Biochemist: This site poses a mixed problem. Proline, methionine and tryptophan side chains offer greasy contact, but acids and bases sit among them, so a binder has to cover the greasy parts without leaving charges badly matched. The target is the Spo0A C-terminal domain-containing protein from unclassified Bacillota, and the binder is a 69-residue minibinder.
Target sequence: MSDLDDILYQLGVYPTQRGYHITAVAVAIGRQEPEKLQMLTKWLYPAVALRCSCSSAAVERNLRATANRAWDTNSKLVSQIAQRELTGPPTAGDFVWMLCRHLSAQKKGA
Starting binder: SREQAELEERVAAELVKAFEKADATGDYDAFKRTYDRLKAELGSKLGKRFQRNMEFVQIVAARKKAELQ

Folding the sequences together gives this model.
């Protein structure tokens, strides 16, 4: 239903996956508190971990796995969101960042 | 490098403080002034990914300013 949900669906990332929830929380935090993207390990991953009741290491691992799955499913769309031609999956941090940037650039209805 | 990482941590802390204040007060122009100063004074010493993310913070600040109007 949300723009993020639609993008994740096209990337093969579904609500039944652990990576889905972790990605959604990470993107939500990055969109509202983008300064946390400046220090992934120190700020972003711990904030996501708290919300998702897991470790910061698990957050990074799940985001990396989700980025890999997204790339394997639809590398063309991943490159379009990144706004450059990628030769492989983005890092966990780049994946979150590019989703945040993409969603922030979209026109938003009131 | 360790020197770059330490600088990035200090710049990130300053950005967080300025962004939180802008959110609390609605004064995103104050945030932009902090951003512009940090970019001008320290930008060449910061890693490319850090600079990209820093620019995104200002993009979000600008959008938040527009949403207040």
């Amino acid at each position: 239903m949300s723009d993020l949900d639609d993008i994740l669906y096209q990337l093969g990332v579904y609500p039944t996956q652990r990576g889905y929830h972790i990605t959604a929380v990470a993107v939500a935090i990055g969109r509202q508190e983008p300064e946390k993207l400046q220090m992934l390990t120190k700020w972003l991953y711990p904030a996501v971990a708290l919300r998702c009741s897991c470790s910061s290491a698990a957050v990074e691992r799940n985001l990396r796995a989700t980025a890999n799955r997204a790339w394997d499913t639809n590398s063309k769309l991943v490159s379009q969101i990144a706004q450059r031609e990628l030769t492989g999956p983005p890092t966990a941090g780049d994946f979150v960042w590019m989703l945040c940037r993409h969603l922030s650039a979209q026109k938003k209805g009131a | 490098s360790r020197e770059q990482a330490e600088l990035e941590e200090r710049v990130a802390a300053e950005l967080v403080k300025a962004f939180e204040k802008a959110d609390a007060t609605g004064d995103y122009d104050a945030f932009k002034r902090t951003y512009d100063r940090l970019k001008a004074e320290l930008g060449s010493k910061l890693g490319k990914r850090f600079q990209r993310n820093m620019e995104f913070v200002q993009i979000v600040a600008a959008r938040k300013k527009a949403e207040l109007q």

Structural biologist: Everything we say about structure or binding here is computed; none of it is measured. In the starting model, two binder helices do the work. On helix 1, E9 pairs with target K42, A12 and V16 touch W43, and F19 meets P34. On helix 3, R49 and R52 pair with D94, N53 hydrogen-bonds to L37 and W97, and F56 fills a pocket lined by P34, L37, W97 and C100.

Biochemist: Start on helix 3 with R52→N + M54→R. R52 pairs with target D94 and lies against W97, while M54 hydrogen-bonds to Q38 through its backbone. What happens to affinity?

Structural biologist: Affinity is predicted to fall sharply, so the starting design stays the current lead. The model can't place this mutant reliably, so there are no new contacts to read. N52 has no charge to offer D94, which may contribute, but the two replacements can't be separated.

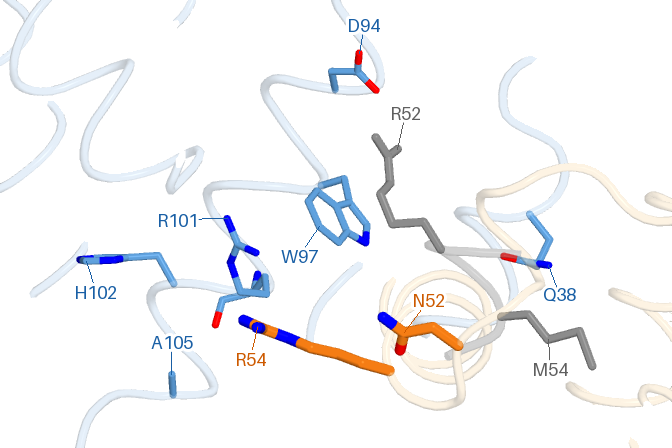
R52→N + M54→R, with old side chains in gray, new ones in orange and target residues, including Q38, D94 and W97, in blue. Here and below, any dashes link polar atoms that lie close in one sampled model; the description keeps to bonds found in a majority of the models.

Biochemist: Next, A12→L + R63→P. A12, on helix 1, touches target M39 and W43. R63, on helix 3, hydrogen-bonds to the backbone of S104. Gain, loss or no change?

Structural biologist: A large loss, by prediction, and the lead is unchanged. Again the mutant has no trustworthy pose. L12 is bulkier than alanine, and P63 can't make the side-chain hydrogen bond that R63 made; either could plausibly hurt, and this pair doesn't say which.

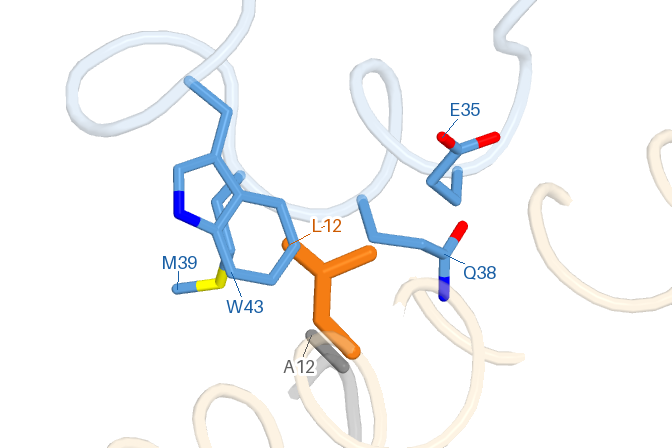
A12→L beside target residues E35, Q38, M39 and W43.

Biochemist: Now a single replacement on helix 1, V16→H. V16 rests against target E35 and W43. Does histidine strengthen how the binder holds onto the target?

Structural biologist: Yes, the model expects much stronger binding, and H16 enters the current lead. H16 keeps both neighbors and adds a hydrogen bond to E35. A polar side chain probably suits that acid better than valine does. The gain comes even though N53 loses its hydrogen bond to L37 and M54 its backbone bond to Q38.

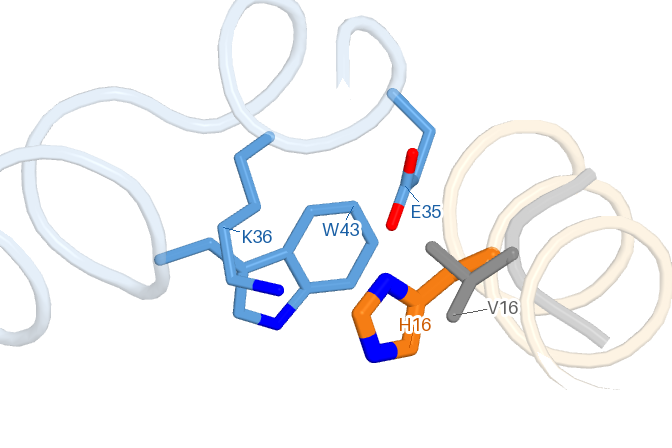
V16→H beside target residues E35, K36 and W43.

Biochemist: Take A12→Y + R49→K. A12 still touches target M39 and W43, and R49 on helix 3 pairs with D94. What is the effect on affinity?

Structural biologist: Affinity is predicted to drop steeply, and the lead keeps A12 and R49. There is no dependable pose here either. Lysine retains the positive charge at 49, whereas tyrosine is far larger than alanine, so crowding at 12 is a reasonable suspicion, though not an isolated one.

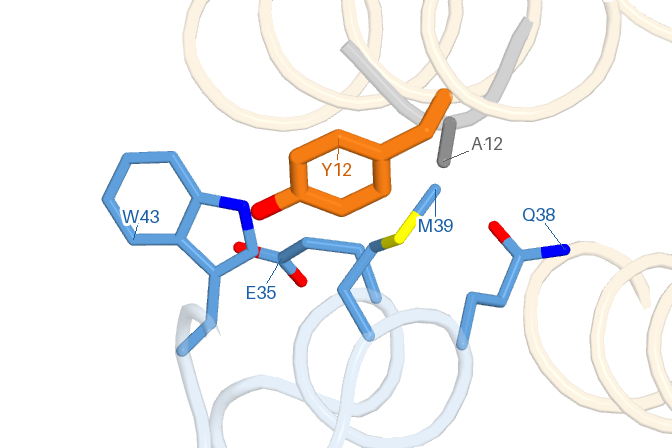
A12→Y beside target residues E35, Q38, M39 and W43.

Biochemist: Back to position 16, with a neighbor one turn along: H16→K + E20→R. H16 hydrogen-bonds to target E35 and touches W43. E20 has no steady contact in the lead. Gain, loss or no change?

Structural biologist: A gain, by prediction, and both replacements join the lead. K16 still lies against E35 and W43, and R20 now pairs with E33 and E35, though K36, with the same charge, is nearby. Adding positive charge beside two acids is the likely reason, but the credit can't be divided between the two.

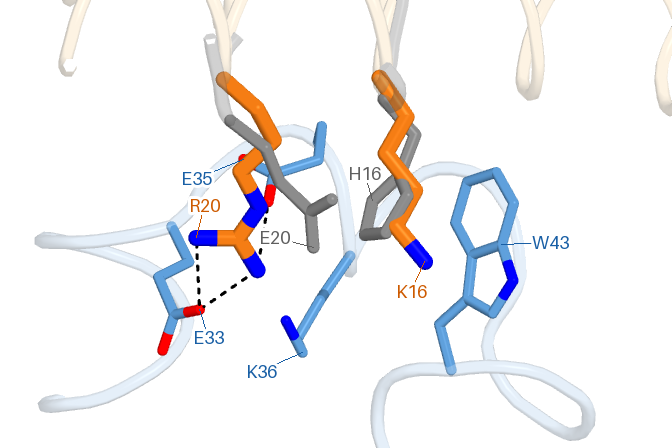
H16→K + E20→R beside target residues E33, E35, K36 and W43.

Biochemist: On helix 3, try F50→Y + R52→I. F50 touches target Q38 and hydrogen-bonds to it through its backbone. In the current lead, R52 is listed only against W97. Does this pair strengthen the hold?

Structural biologist: No, binding is predicted to become much weaker, and the lead stands. Y50 still hydrogen-bonds to Q38, and I52 still meets W97, but N53 loses its bond to the L37 backbone. Isoleucine also removes a positive charge from the neighborhood of D94, which may matter. The pair leaves the blame undivided.

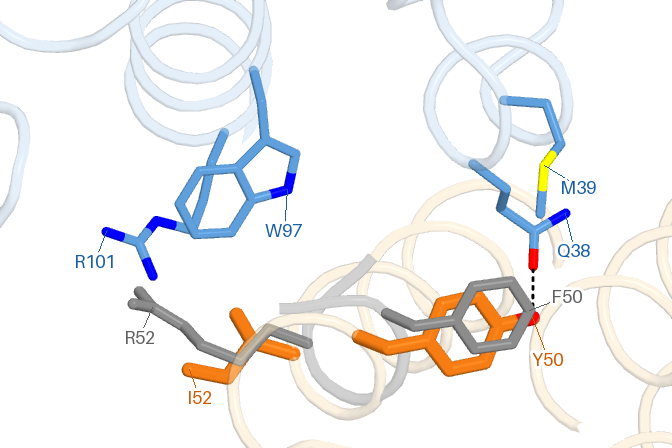
F50→Y + R52→I beside target residues Q38, M39, W97 and R101.

Biochemist: Two residues at the margins: A13→I + K64→E. A13, on helix 1, makes only marginal contact with target W43, and K64, on helix 3, does the same with Q32. How does affinity respond?

Structural biologist: No discernible effect is predicted, so the lead keeps A13 and K64. I13 does gain a firmer contact with W43, while E64 has no steady partner. The extra greasy contact brings no visible benefit in this pair, and the contacts don't tell us why.

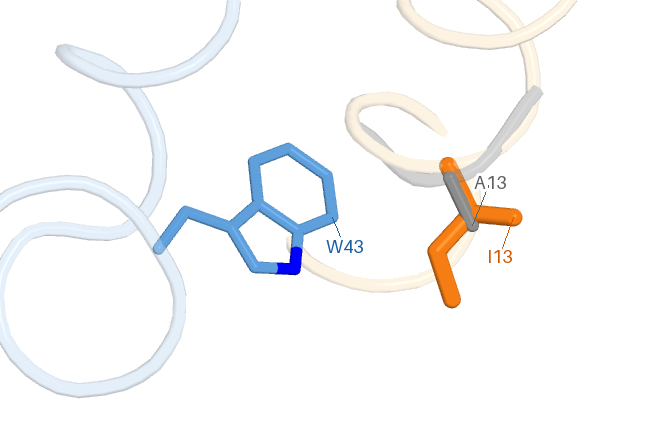
A13→I beside target W43.

Biochemist: Next, E8→R + V57→A. E8 on helix 1 only grazes target M39, and V57 on helix 3 rests against P34. Gain, loss or no change?

Structural biologist: No change, according to the prediction, and neither replacement is carried forward. R8 still only grazes M39, and A57 still reaches P34. That retained contact may be why trimming valine to alanine is tolerated here.

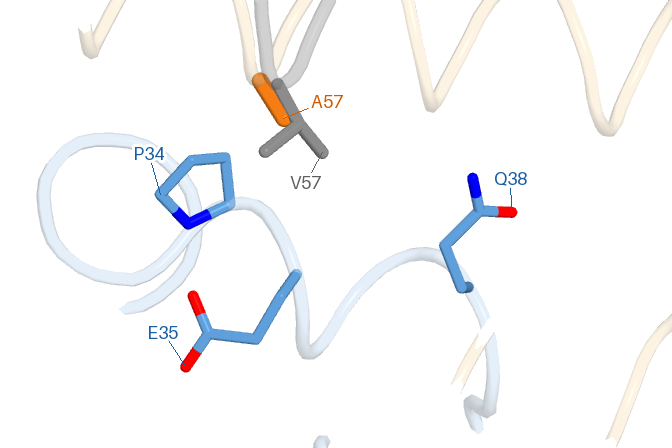
V57→A beside target residues P34, E35 and Q38.

Biochemist: Consider L15→Y + N53→W. L15, on helix 1, has slight contact with target Q38. N53, on helix 3, hydrogen-bonds to the L37 backbone and to W97. Does the mutant hold on more strongly?

Structural biologist: No, the model predicts much weaker binding, and the lead remains as it was. The mutant can't be positioned with confidence. Tryptophan is much larger than asparagine and can't replace both of its hydrogen bonds, a plausible source of trouble, but Y15 arrives at the same time.

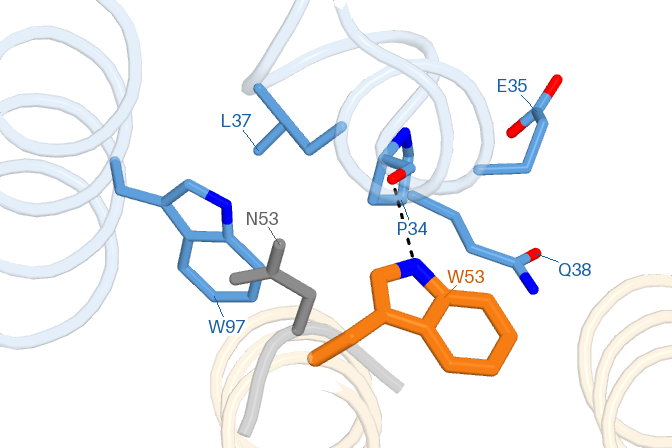
N53→W beside target residues P34, E35, L37, Q38 and W97.

Biochemist: Position 52 alone, then: R52→F. The arginine lies against target W97, and an aromatic ring could do that too. What becomes of affinity?

Structural biologist: Affinity is predicted to decrease greatly, so R52 stays in the lead. F52 does keep the W97 contact, and N53 now touches W97 as well. What phenylalanine lacks is positive charge, and D94, R52's partner in the starting model, is close by. That is the likeliest reason, and here no second replacement clouds it.

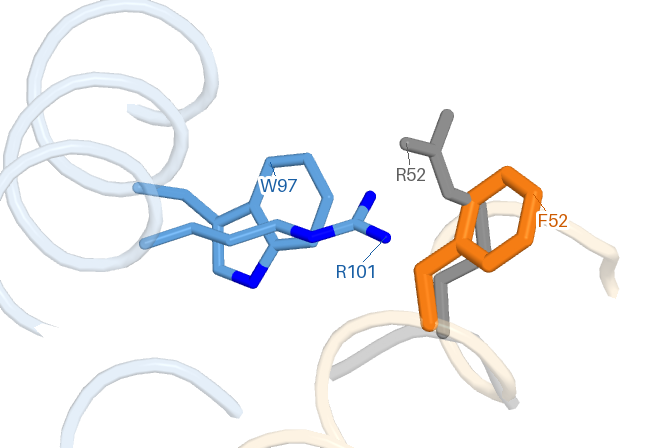
R52→F beside target residues W97 and R101.

Biochemist: On helix 1, R20→Y. R20 pairs with target E33 and E35, with K36 close by. Gain, loss or no change?

Structural biologist: A loss is predicted, plain rather than large, and R20 remains in the lead. Y20 hydrogen-bonds to E35 and K36 and lies against E35, while E9 picks up contact with K42. On paper that looks like a fair exchange, so the listed contacts don't explain the result.

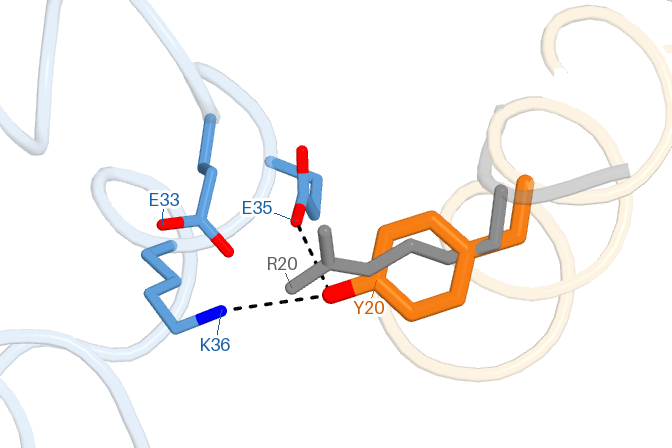
R20→Y beside target residues E33, E35 and K36.

Biochemist: A small change now, E8→Q. It removes the charge from a helix 1 residue that only grazes target M39. Does it strengthen the hold?

Structural biologist: No, binding is expected to stay roughly where it was, and the lead keeps E8. Q8 grazes M39 just as the glutamate did. With so little contact at stake, a small effect is unsurprising.

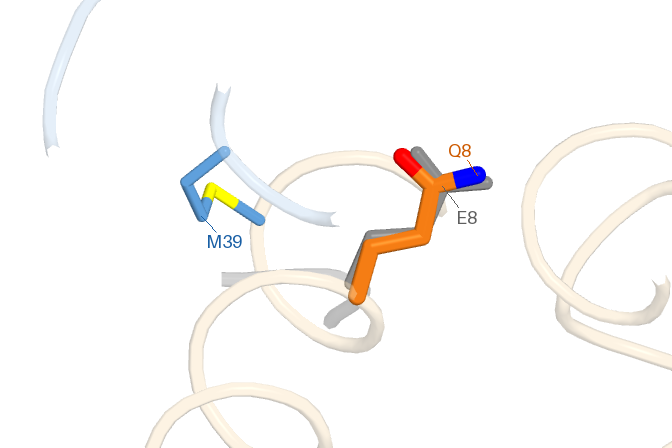
E8→Q beside target M39.

Biochemist: Return to position 20 with a small polar residue, R20→N. That gives up the charge pairing with target E33 and E35. How does affinity change?

Structural biologist: No discernible effect on affinity is predicted, and the lead retains R20. N20 makes only slight contact with E35. So the pairing seen at R20 seems to add little by itself, and Y20's poorer result probably reflects something about the tyrosine, perhaps its bulky ring, more than the lost charge.

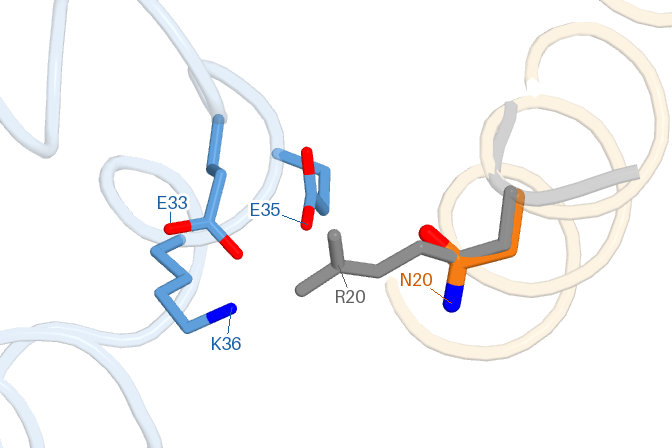
R20→N beside target residues E33, E35 and K36.

Biochemist: Then R20→Y + V57→A. The arginine has the same acidic partners as before, and V57 touches target P34. Gain, loss or no change?

Structural biologist: A plain loss, by prediction, and the lead doesn't move. Y20 has no steady target contact this time, while A57 still meets P34. The result matches that of R20→Y alone, so tyrosine at 20 is the likelier culprit.

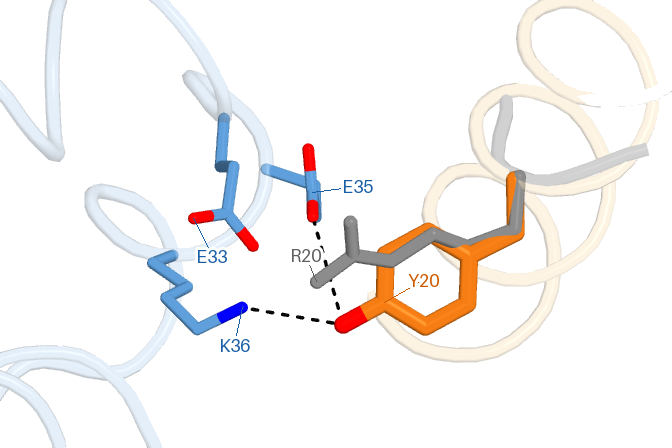
R20→Y, from the mutant that also carries V57→A, beside target residues E33, E35 and K36.

Biochemist: Test the charge at 16 with K16→L. The lysine lies against target E35 and W43, and leucine is greasy enough to enjoy the tryptophan. Does it strengthen binding?

Structural biologist: No, binding is predicted to get much weaker, and K16 stays. L16 touches the same two residues, so the contact list alone doesn't separate them. The difference is probably polarity: leucine offers E35 neither charge nor a hydrogen bond. That also fits the earlier gain when histidine replaced valine.

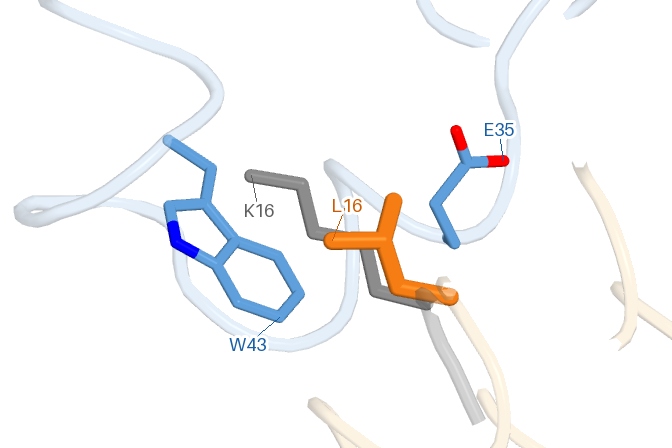
K16→L beside target residues E35 and W43.

Biochemist: One replacement on each helix: L15→T + R63→K. L15 has slight contact with target Q38, and R63 touches S104 and hydrogen-bonds to its backbone. What is the effect on affinity?

Structural biologist: Affinity is predicted to increase, a plain gain, and both replacements enter the lead. T15 makes fuller contact with Q38, perhaps because a polar side chain suits it. K63 keeps the bond to the S104 backbone but sits near R31, which has the same charge. V57 also regains contact with E35. Which replacement helps more is unresolved.

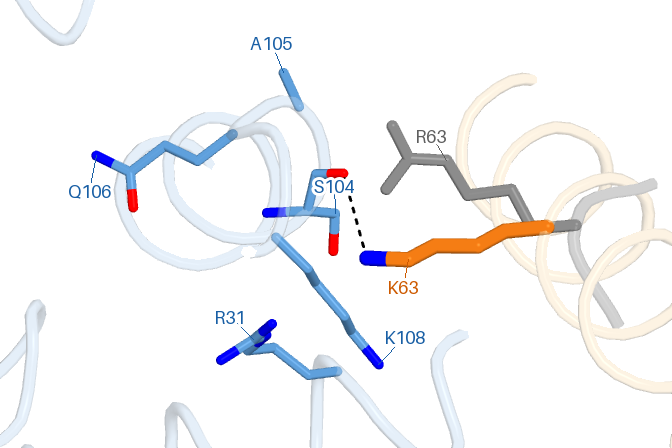
R63→K beside target residues R31, S104, A105, Q106 and K108.

Biochemist: Now E9→K + N53→F. E9 pairs with target K42. N53 hydrogen-bonds to the L37 backbone and to W97, and touches Q38. Gain, loss or no change?

Structural biologist: A large loss is predicted, and the lead keeps E9 and N53. K9 touches M39 instead, and F53 lies against L37, Q38 and W97 without the hydrogen bonds. R52 also loses its pairing with D94 and ends up near R84, a like charge. Lost polar and charge pairing is the likely theme, shared between the two replacements.

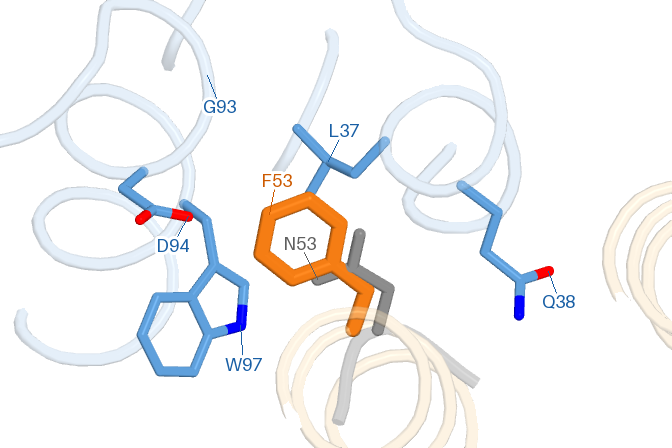
N53→F beside target residues L37, Q38, G93, D94 and W97.

Biochemist: And K64→E by itself, where the lysine only grazes target Q32?

Structural biologist: Binding is predicted to stay about the same, so K64 remains. E64 has no steady target contact, and K63 gains one with S104. A residue with so little to hold probably has little to lose.

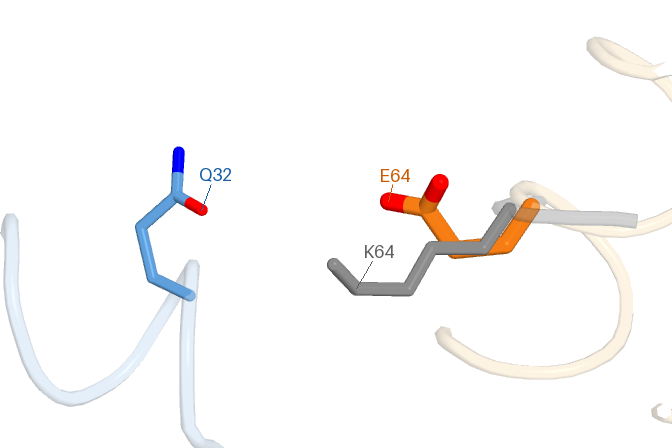
K64→E beside target Q32.

Biochemist: So which design finishes as the overall best?

Structural biologist: The lead carrying L15→T, V16→K, E20→R and R63→K. It is predicted to bind far better than the starting design, and its modelled interface is confident.
Final binder: SREQAELEERVAAETKKAFRKADATGDYDAFKRTYDRLKAELGSKLGKRFQRNMEFVQIVAAKKKAELQ

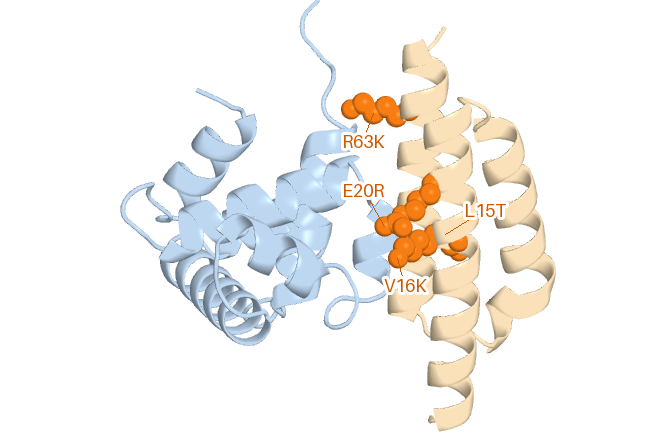
The whole final complex, target in pale blue and binder in pale orange, with side chains that differ from the start as orange spheres.

Biochemist: What does this target want from a binder?

Structural biologist: On helix 3, the predictions favor arginine at 52, near D94 and W97. Phenylalanine alone costs a lot, and isoleucine and asparagine fare badly in pairs. Asparagine looks best kept at 53 for its hydrogen bonds to L37 and W97; both aromatic substitutes came with large losses, though never alone. R49 also pairs with D94, but its only test was coupled to A12→Y.

On helix 1, position 16 wants a polar side chain, preferably lysine, facing E35 and W43; histidine beats valine, and leucine is a large step back. Position 20 accepts arginine or asparagine but not tyrosine. Alanine seems the safer choice at 12, since leucine and tyrosine both sit in failing pairs. E9 suits K42, with the same caution about its paired test.

Biochemist: And the rest?

Structural biologist: F19, F56 and V60 supply greasy contact around P34 in the model, but no replacement tests them. V57 does similar work and seems to tolerate alanine. T15 and K63 are favored together, not individually proven. Positions 8 and 64 look permissive. The main things to avoid are greasy side chains where an acid needs a polar or positive partner, and the assumption that more contacts mean better predicted binding.